# Fitting a nanobody to a tail assembly chaperone

How does a binder grip a surface where oily side chains lie among charged ones? Covering hydrophobic groups is usually favorable, but covering a charge costs it its water, and the binder must offer something in return. A tail assembly chaperone from Geodermatophilaceae poses this problem on a largely helical site.

Target sequence: MKISTIRRNPAASFTRELVLSFGEEELHVSVFPTGLDAELQAEVRAVPQMFAELGQLAKRAVDAENPLTDEEKAAGEELEVRVRRALGAGIAALVVKWDLADDDGTPIPPTPEALAEVDLFVLFTIVDTLMREVNAGPFGKTSRSSGKSGRTGQKRRRS

Starting nanobody: QVQLVESGGGLVQPGGSLRLSCVASGFTFSVLLDNWFRQAPGKEREFVAGVSNIDGNTYYADSVKGRFTVSRDDAKNTVYLQMNSLKPEDTGVYYCKRLSFRGFKELWGQGTQVTVSS

Here is the predicted structure of the unmutated complex.
Amino acid sequence: MKISTIRRNPAASFTRELVLSFGEEELHVSVFPTGLDAELQAEVRAVPQMFAELGQLAKRAVDAENPLTDEEKAAGEELEVRVRRALGAGIAALVVKWDLADDDGTPIPPTPEALAEVDLFVLFTIVDTLMREVNAGPFGKTSRSSGKSGRTGQKRRRS
Amino acid sequence: QVQLVESGGGLVQPGGSLRLSCVASGFTFSVLLDNWFRQAPGKEREFVAGVSNIDGNTYYADSVKGRFTVSRDDAKNTVYLQMNSLKPEDTGVYYCKRLSFRGFKELWGQGTQVTVSS
């Protein structure tokens, strides 16, 4: 490659290639090098608390004798929208491409439209794992990532 | 578009067991809760068991605690009710119900008959 080619054509964004393991299977992901901005990262990091609130709503809803109020329903719907938006935006900001497919092999592209139909727990697990792997990049701390893949914050105590 | 179909009901002797299945055909968005209800002749529909799609916690009516187990198989989009130590008072039509976050829409199955008779 000639030096003048580099001078005339500055490099495009580099992608990082990741392999995420979920049990016996692998997800191959091409990610943007920059990761999430601080605001979006804060929104994604708030998801575990929002899941806890949704879990309380599920417990509240289980018994037909005390039906959810209209206010509780509106709050729950808003929380689900926020969680899905944060996770979808997180994936759209991190992922260039991946090989995710449903159980019959139909590809699921990393787009808001395709992800709208994916289980929220699956979306959260993917984003949480991606954020840990992106933060553990070649110049980051290799031993520091304490988030555990496969284990989500859904293990909350219930009464 | 989405339908819930129960199966596995039947006639069984007291002390016997049955396993009910509820298969969802199609994808259901934003599932909050999957429940089993039952209705005996001349009575109102009553809660039996439920499983949260948020945290996986299970819930049971006092009358079935220790005898019934609810579970999910996400790969098959199926909810199960394992019913052990069945009693005549467990007789009724068993319905599965799915509660969605979006609009808090309730989807109900058509029901499956369980008869516990000596």

All structures and binding effects here are computed estimates, and none has been tested by experiment.

Each mutant is built from the best design so far, the incumbent, and compared with it. Changed residues belong to the binder, and the residues they touch belong to the target. Numbering is sequential along each chain, without an antibody scheme. CDR1, CDR2 and CDR3 are the nanobody's binding loops.

## 1. Positions 29, 54 and 55

Q: In CDR1, Phe29 rests on Glu117. In CDR2, Ile54 covers Phe51, Leu54, Gly55 and Phe121, while Asp55 grazes that patch. What happens with alanine in place of Phe29, histidine in place of Ile54 and serine in place of Asp55?

A: The predicted loss is large, and no reliable pose emerges. Polar histidine may suit the oily patch poorly, though any of the changes could contribute.

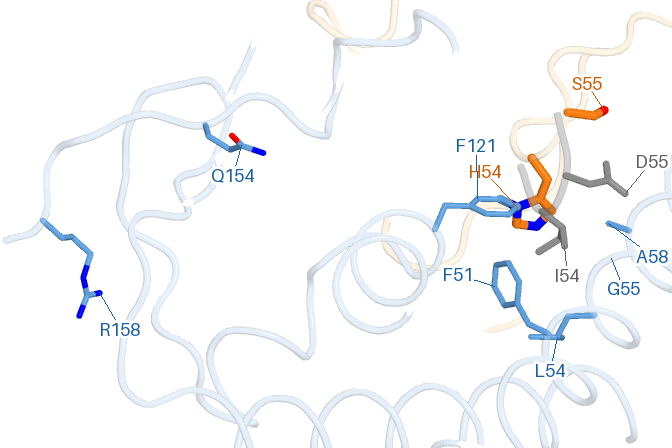
Histidine 54 and serine 55 near target Phe51, Leu54 and Phe121, with old side chains gray, new ones orange and target residues blue. These views use one predicted model apiece and draw its polar contacts as dashes; the discussion ignores those that don't recur across predictions.

## 2. Positions 29, 55 and 104

Q: CDR3's Phe104 lies against Leu57, Leu68, Lys73, Gly76 and Glu77. How does glutamate in place of Phe104 fare, with asparagine in place of both Phe29 and Asp55?

A: It brings a predicted loss, and the pose shifts. Asn29 hydrogen-bonds to Glu117's backbone, but Glu104 finds no lasting partner. A carboxylate probably fits badly beside leucines and Glu77.

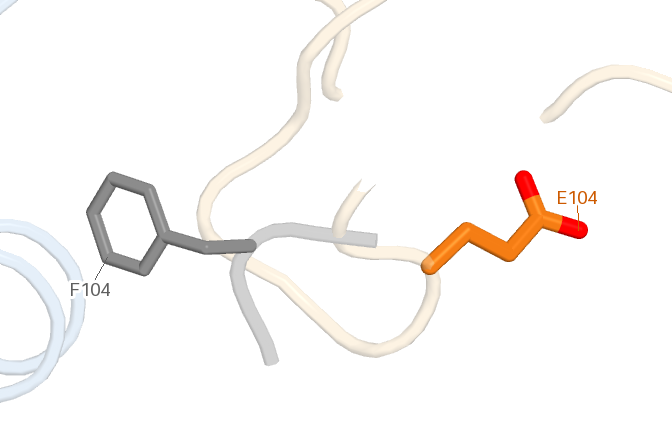
Glutamate in place of Phe104, with the old binder laid onto the new pose and no target residue near enough to draw.

## 3. Positions 29, 32 and 104

Q: CDR1's Leu32 touches Leu57 and Ala58. What follows from aspartate in place of Leu32, with tryptophan in place of both Phe29 and Phe104?

A: A predicted gain makes this the incumbent. Trp104 packs on Leu57, Leu68 and Lys73 and hydrogen-bonds to Lys73's backbone. In a shifted pose, the backbones of binder Ser30 and Val31 bond to Glu117 and Asp119. These bonds may outweigh having Asp32 near the like-charged Glu80. Trp29 only brushes Glu117.

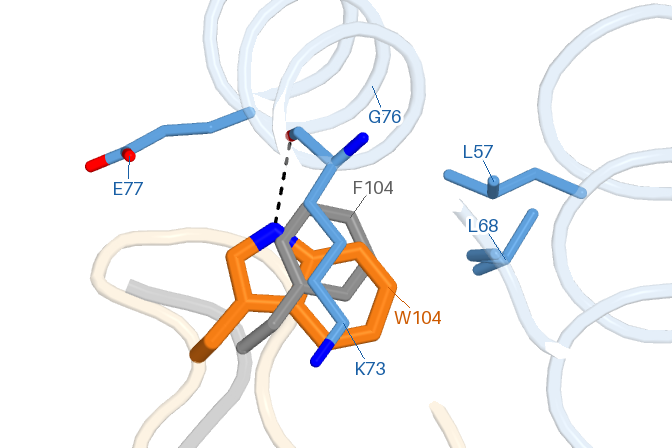
Tryptophan in place of Phe104, beside target Leu57, Leu68 and Lys73.

## 4. Position 104

Q: Trp104 offers both packing and a bond to Lys73. Can methionine in place of Trp104 serve?

A: Here the result is a predicted loss. Met104 touches Lys73 and Glu77 but neither leucine, and CDR1's new bonds to Glu117 and Asp119 vanish. The ring may help steady this particular pose.

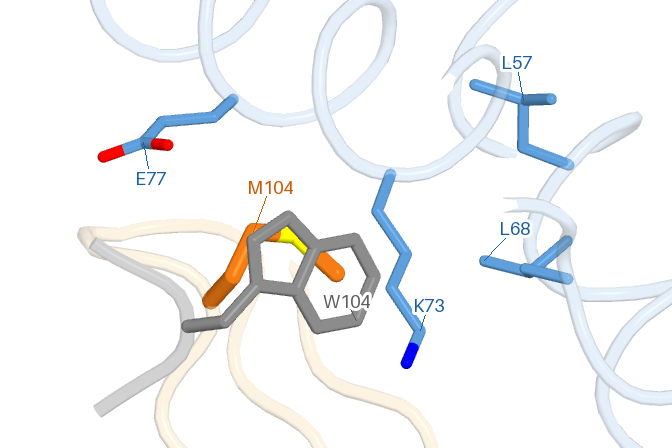
Methionine in place of Trp104, near target Leu57, Leu68, Lys73 and Glu77.

## 5. Positions 30, 102 and 104

Q: Ser30 bonds to Arg84 and Glu117. CDR3's Arg102 forms a salt bridge with Glu117 and bonds to Ala116's backbone. What about glycine in place of Ser30, Arg102 and Trp104, the residue against Lys73?

A: A large predicted loss follows, with no dependable pose. Stripping these side chains probably both removes contacts and loosens the loops.

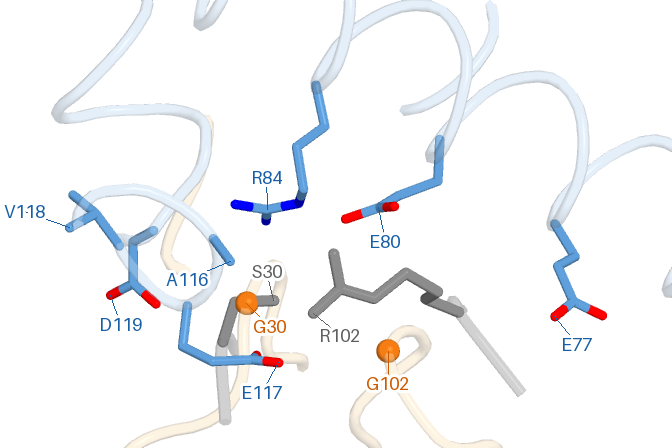
Glycines at 30 and 102, laid onto the earlier pose near target Glu80, Arg84 and Glu117.

## 6. Positions 27, 29 and 33

Q: Within CDR1, Phe27 has no stable contact, Trp29 brushes Glu117 and Leu33 touches Ala58. How does tyrosine in place of both Phe27 and Trp29 do, with valine in place of Leu33?

A: This mutant earns a predicted gain and takes over. The pose moves again. Tyr29 packs on Asp119, and its backbone bonds to Arg84, Asp119 and Leu120. Val33 reaches Ala58, Ala61 and Val62, while Tyr27 merely grazes Asp119. CDR1 seems better seated, though no single change can claim the credit.

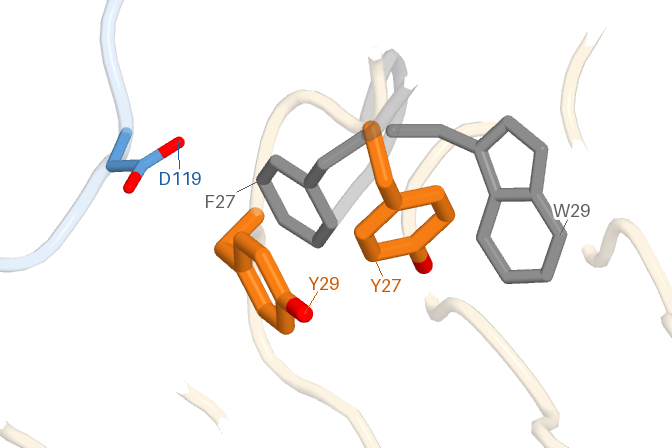
Tyrosines at 27 and 29 near target Asp119, with the old binder laid onto the new pose.

## 7. Position 57

Q: CDR2's Asn57 leans on Lys59. What does aspartate in place of Asn57 do?

A: Despite the neighboring positive charge, the predicted loss is large. Asp57 still touches Lys59, but no salt bridge appears. The contacts do not explain the drop, although shielding an unpaired charge from water could.

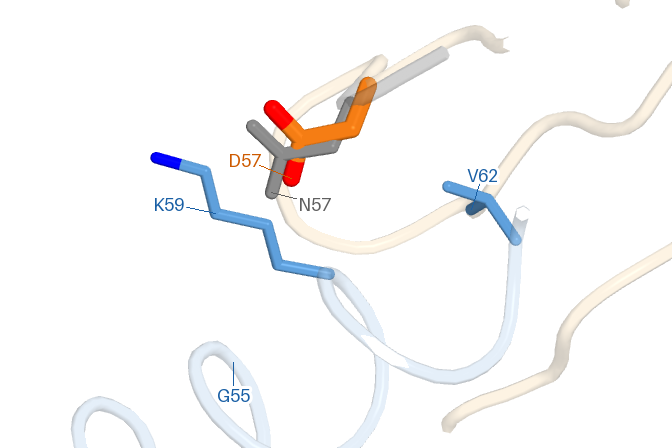
Aspartate in place of Asn57, near target Gly55, Lys59 and Val62.

## 8. Positions 29, 53 and 55

Q: Tyr29 lies on Asp119, Asn53's backbone bonds to Arg157, and Asp55 skims Gly55 and Arg157. What comes of lysine in place of Tyr29, serine in place of Asn53 and phenylalanine in place of Asp55?

A: The outcome is a predicted loss. Phe55 finds Phe51 and Gly55, but Lys29 leaves Asp119, Ser53 holds nothing steadily, and binder Arg102 loses its salt bridge. The added packing apparently cannot compensate.

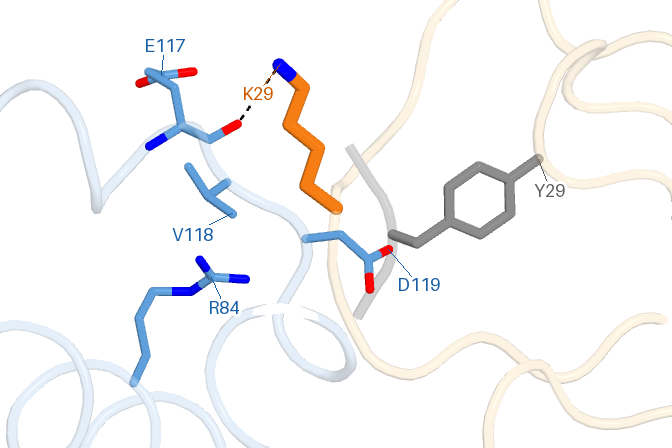
Lysine in place of Tyr29, near target Arg84, Glu117 and Asp119.

## 9. Positions 52, 54 and 56

Q: In CDR2, Ser52 just reaches Ala58 and Val62, Ile54 covers Phe51 and Leu54, and Gly56 has no steady partner. How about lysine in place of Ser52, threonine in place of Ile54 and glutamate in place of Gly56?

A: No credible pose remains, and the predicted loss is large. The loop probably becomes too polar for the hydrophobic helix face opposite.

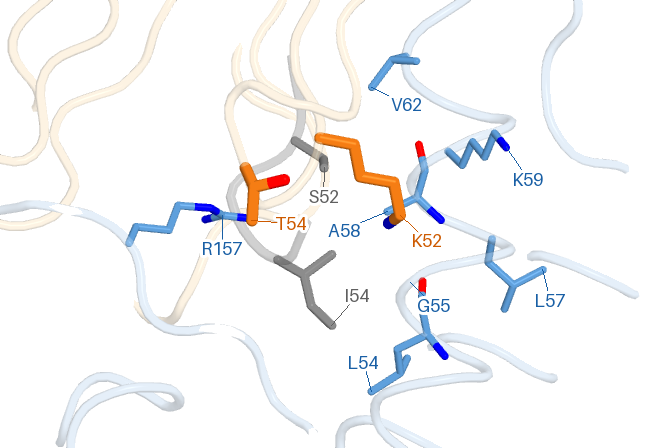
Lysine 52 and threonine 54, laid onto the earlier pose near target Leu54, Ala58 and Val62.

## 10. Position 104

Q: Trp104 now contacts Leu68, Lys73 and Glu77, still bonding to Lys73's backbone. What does methionine in place of Trp104 do in this setting?

A: This time there is a predicted gain, and the mutant becomes the incumbent. Met104 lies along Lys73, Gly76 and Glu77, while binder Gly103 loses a backbone bond to Glu77. The contacts alone do not explain the reversal. Perhaps, with CDR1 reseated, a flexible chain fits better than a rigid ring.

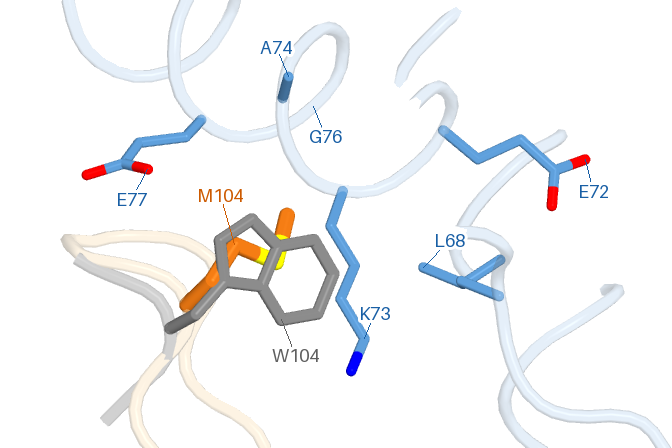
Methionine in place of Trp104, beside target Lys73, Gly76 and Glu77.

## 11. Positions 52, 100 and 104

Q: Ser52 skims Ala58 and Val62, CDR3's Ser100 lacks a steady partner, and Met104 lies along Lys73 to Glu77. What happens with asparagine in place of Ser52, glutamate in place of Ser100 and glycine in place of Met104?

A: Together they give a predicted loss. Asn52 packs on Ala58 and Val62, and binder Glu106 pairs with Lys73, but Glu100 stays unengaged and Gly104 hardly reaches Glu77. Losing methionine's packing is a plausible cause.

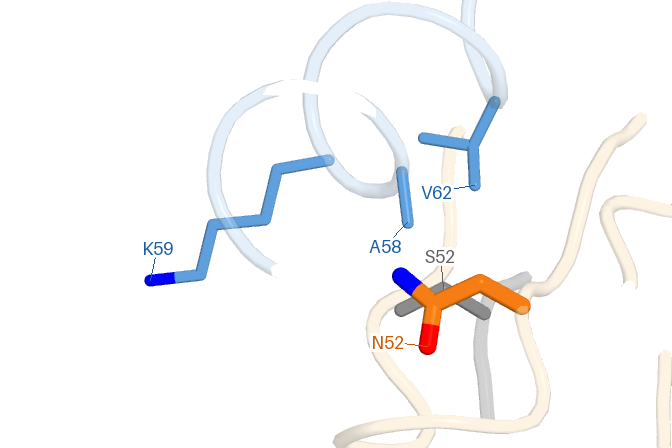
Asparagine in place of Ser52, near target Ala58, Lys59 and Val62.

## 12. Positions 28, 50 and 102

Q: CDR1's Thr28 bonds to Glu117's backbone, CDR2's Gly50 grazes Val62, and Arg102 bridges to Glu117. How do tyrosine in place of Thr28, isoleucine in place of Gly50 and histidine in place of Arg102 fare?

A: They cause a large predicted loss. Tyr28 packs on Val118 and Asp119, Ile50 on Val62, and His102 bonds to Glu80. However, both links to Glu117 go, as do framework contacts with Ala64 and Glu65. Bulk at position 50 may push the framework away.

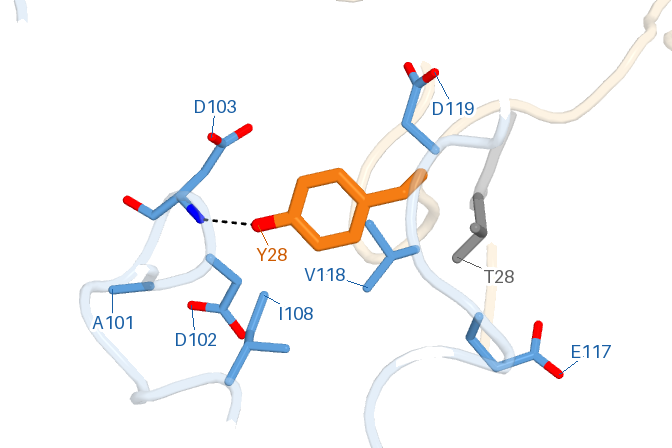
Tyrosine in place of Thr28, near target Glu117, Val118 and Asp119.

## 13. Positions 29, 52 and 59

Q: Tyr29 rests on Asp119, Ser52 skims Ala58 and Val62, and CDR2's Tyr59 covers Val62 and Asp63. What about lysine in place of Tyr29, proline in place of Ser52 and glutamine in place of Tyr59?

A: Predicted binding is about level, so the incumbent stays. Pro52 and Gln59 touch Val62, although framework contacts with Ala64 and Glu65 lapse. Lys29 keeps the Asp119 packing and the backbone bonds to Arg84 and Leu120, suggesting the ring is dispensable.

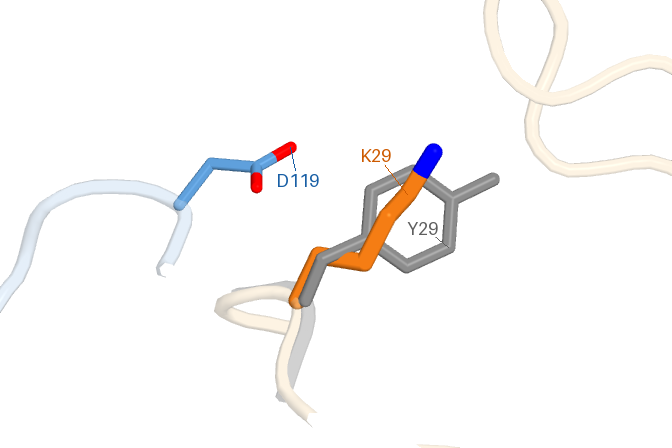
Lysine in place of Tyr29, beside target Asp119.

## 14. Positions 52, 101 and 102

Q: CDR3's Phe101 spans Leu54, Leu57, Ala58, Gly76 and Glu80, Arg102 pairs with Glu117, and Ser52 sits by Val62. What results from threonine in place of Ser52, leucine in place of Phe101 and tryptophan in place of Arg102?

A: The predicted loss is large, without a trustworthy pose. Leucine may underfill the space between the helices, and tryptophan cannot form a salt bridge.

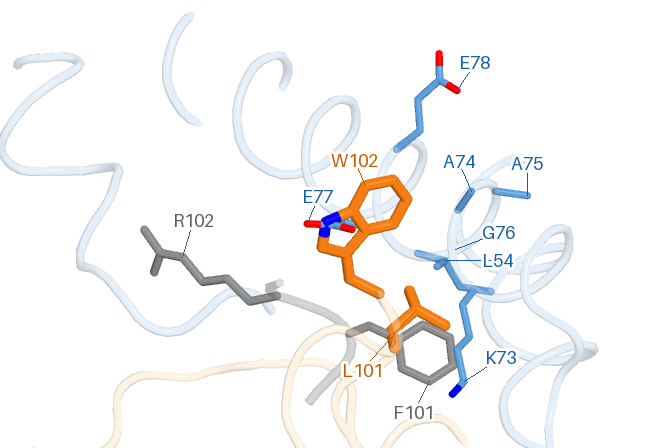
Leucine 101 and tryptophan 102, laid onto the earlier pose near target Leu54, Gly76 and Glu77.

## 15. Positions 33, 52 and 57

Q: Val33 nestles against Ala58, Ala61 and Val62, with Ser52 nearby and Asn57 on Lys59. How does the design respond to arginine in place of Val33, tyrosine in place of Ser52 and serine in place of Asn57?

A: Modeling finds no convincing pose and gives a large predicted loss. Two bulky side chains probably crowd this closely fitted stretch of helix.

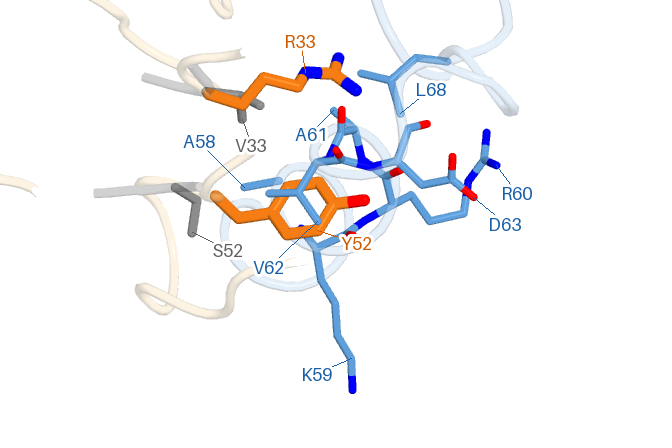
Arginine 33 and tyrosine 52, laid onto the earlier pose near target Ala58, Ala61 and Val62.

## 16. Positions 50, 54 and 55

Q: Gly50 grazes Val62, Asp55 grazes Gly55, and Ile54 covers Phe51, Leu54, Gly55 and Phe121. What about valine in place of both Gly50 and Ile54, with histidine in place of Asp55?

A: This mutant suffers a large predicted loss. Val54 misses Phe51 and Leu54, and His55 has no steady contact. Val50 reaches Val62, but binder Val33 and Asn35 let go of it. Position 54 may be underfilled and position 50 overfilled.

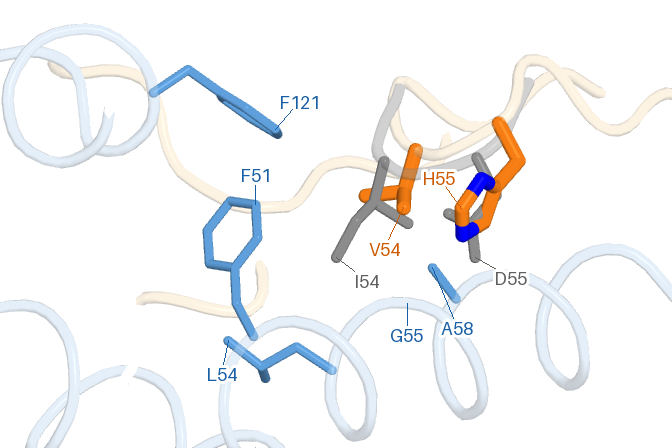
Valine 54 and histidine 55, near target Phe51, Leu54 and Phe121.

## 17. Position 53

Q: CDR2's Asn53 now packs on Phe121. How does methionine in place of Asn53 do?

A: A large predicted loss results. Met53 leaves Phe121 and only brushes Asp119, while binder Asn57 slips off Lys59. The compact asparagine may help shape the loop.

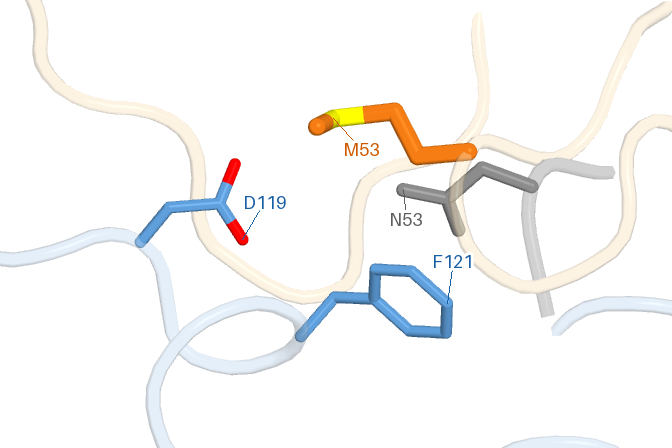
Methionine in place of Asn53, near target Asp119 and Phe121.

## What this target wants

The best design is mutant 10, with a confidently modeled interface and a large predicted gain over the start. It carries Tyr27, Tyr29, Asp32, Val33 and Met104.

Final sequence: QVQLVESGGGLVQPGGSLRLSCVASGYTYSVDVDNWFRQAPGKEREFVAGVSNIDGNTYYADSVKGRFTVSRDDAKNTVYLQMNSLKPEDTGVYYCKRLSFRGMKELWGQGTQVTVSS

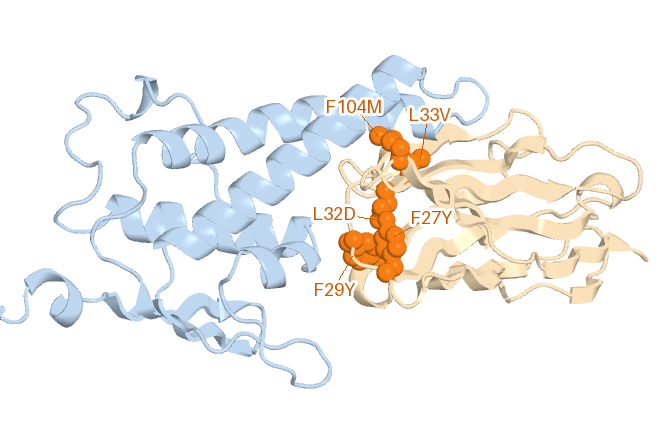
The final complex, with the target pale blue, the binder pale orange and side chains that differ from the start as orange spheres.

The predictions favor a fitted hydrophobic center. Binder Ile54 covers target Phe51, Leu54 and Phe121, Phe101 lies between helices, and compact Val33 meets Ala58, Ala61 and Val62. Binder position 104 favors a sizable uncharged side chain along Lys73 to Glu77, with methionine preferred only in the later pose.

At the polar rim, they favor binder Arg102 paired with Glu117, Thr28 bonded to Glu117's backbone, Ser30 bonded to Glu80, and position 29's backbone bonded to Arg84 and Leu120. Single changes support keeping asparagine at binder positions 53 and 57, rather than methionine and aspartate respectively.

Combined changes argue, less directly, against bulk at binder position 50, large side chains at 33 and 52, smaller or polar residues at 54, glutamate or glycine at 104, and replacing Arg102.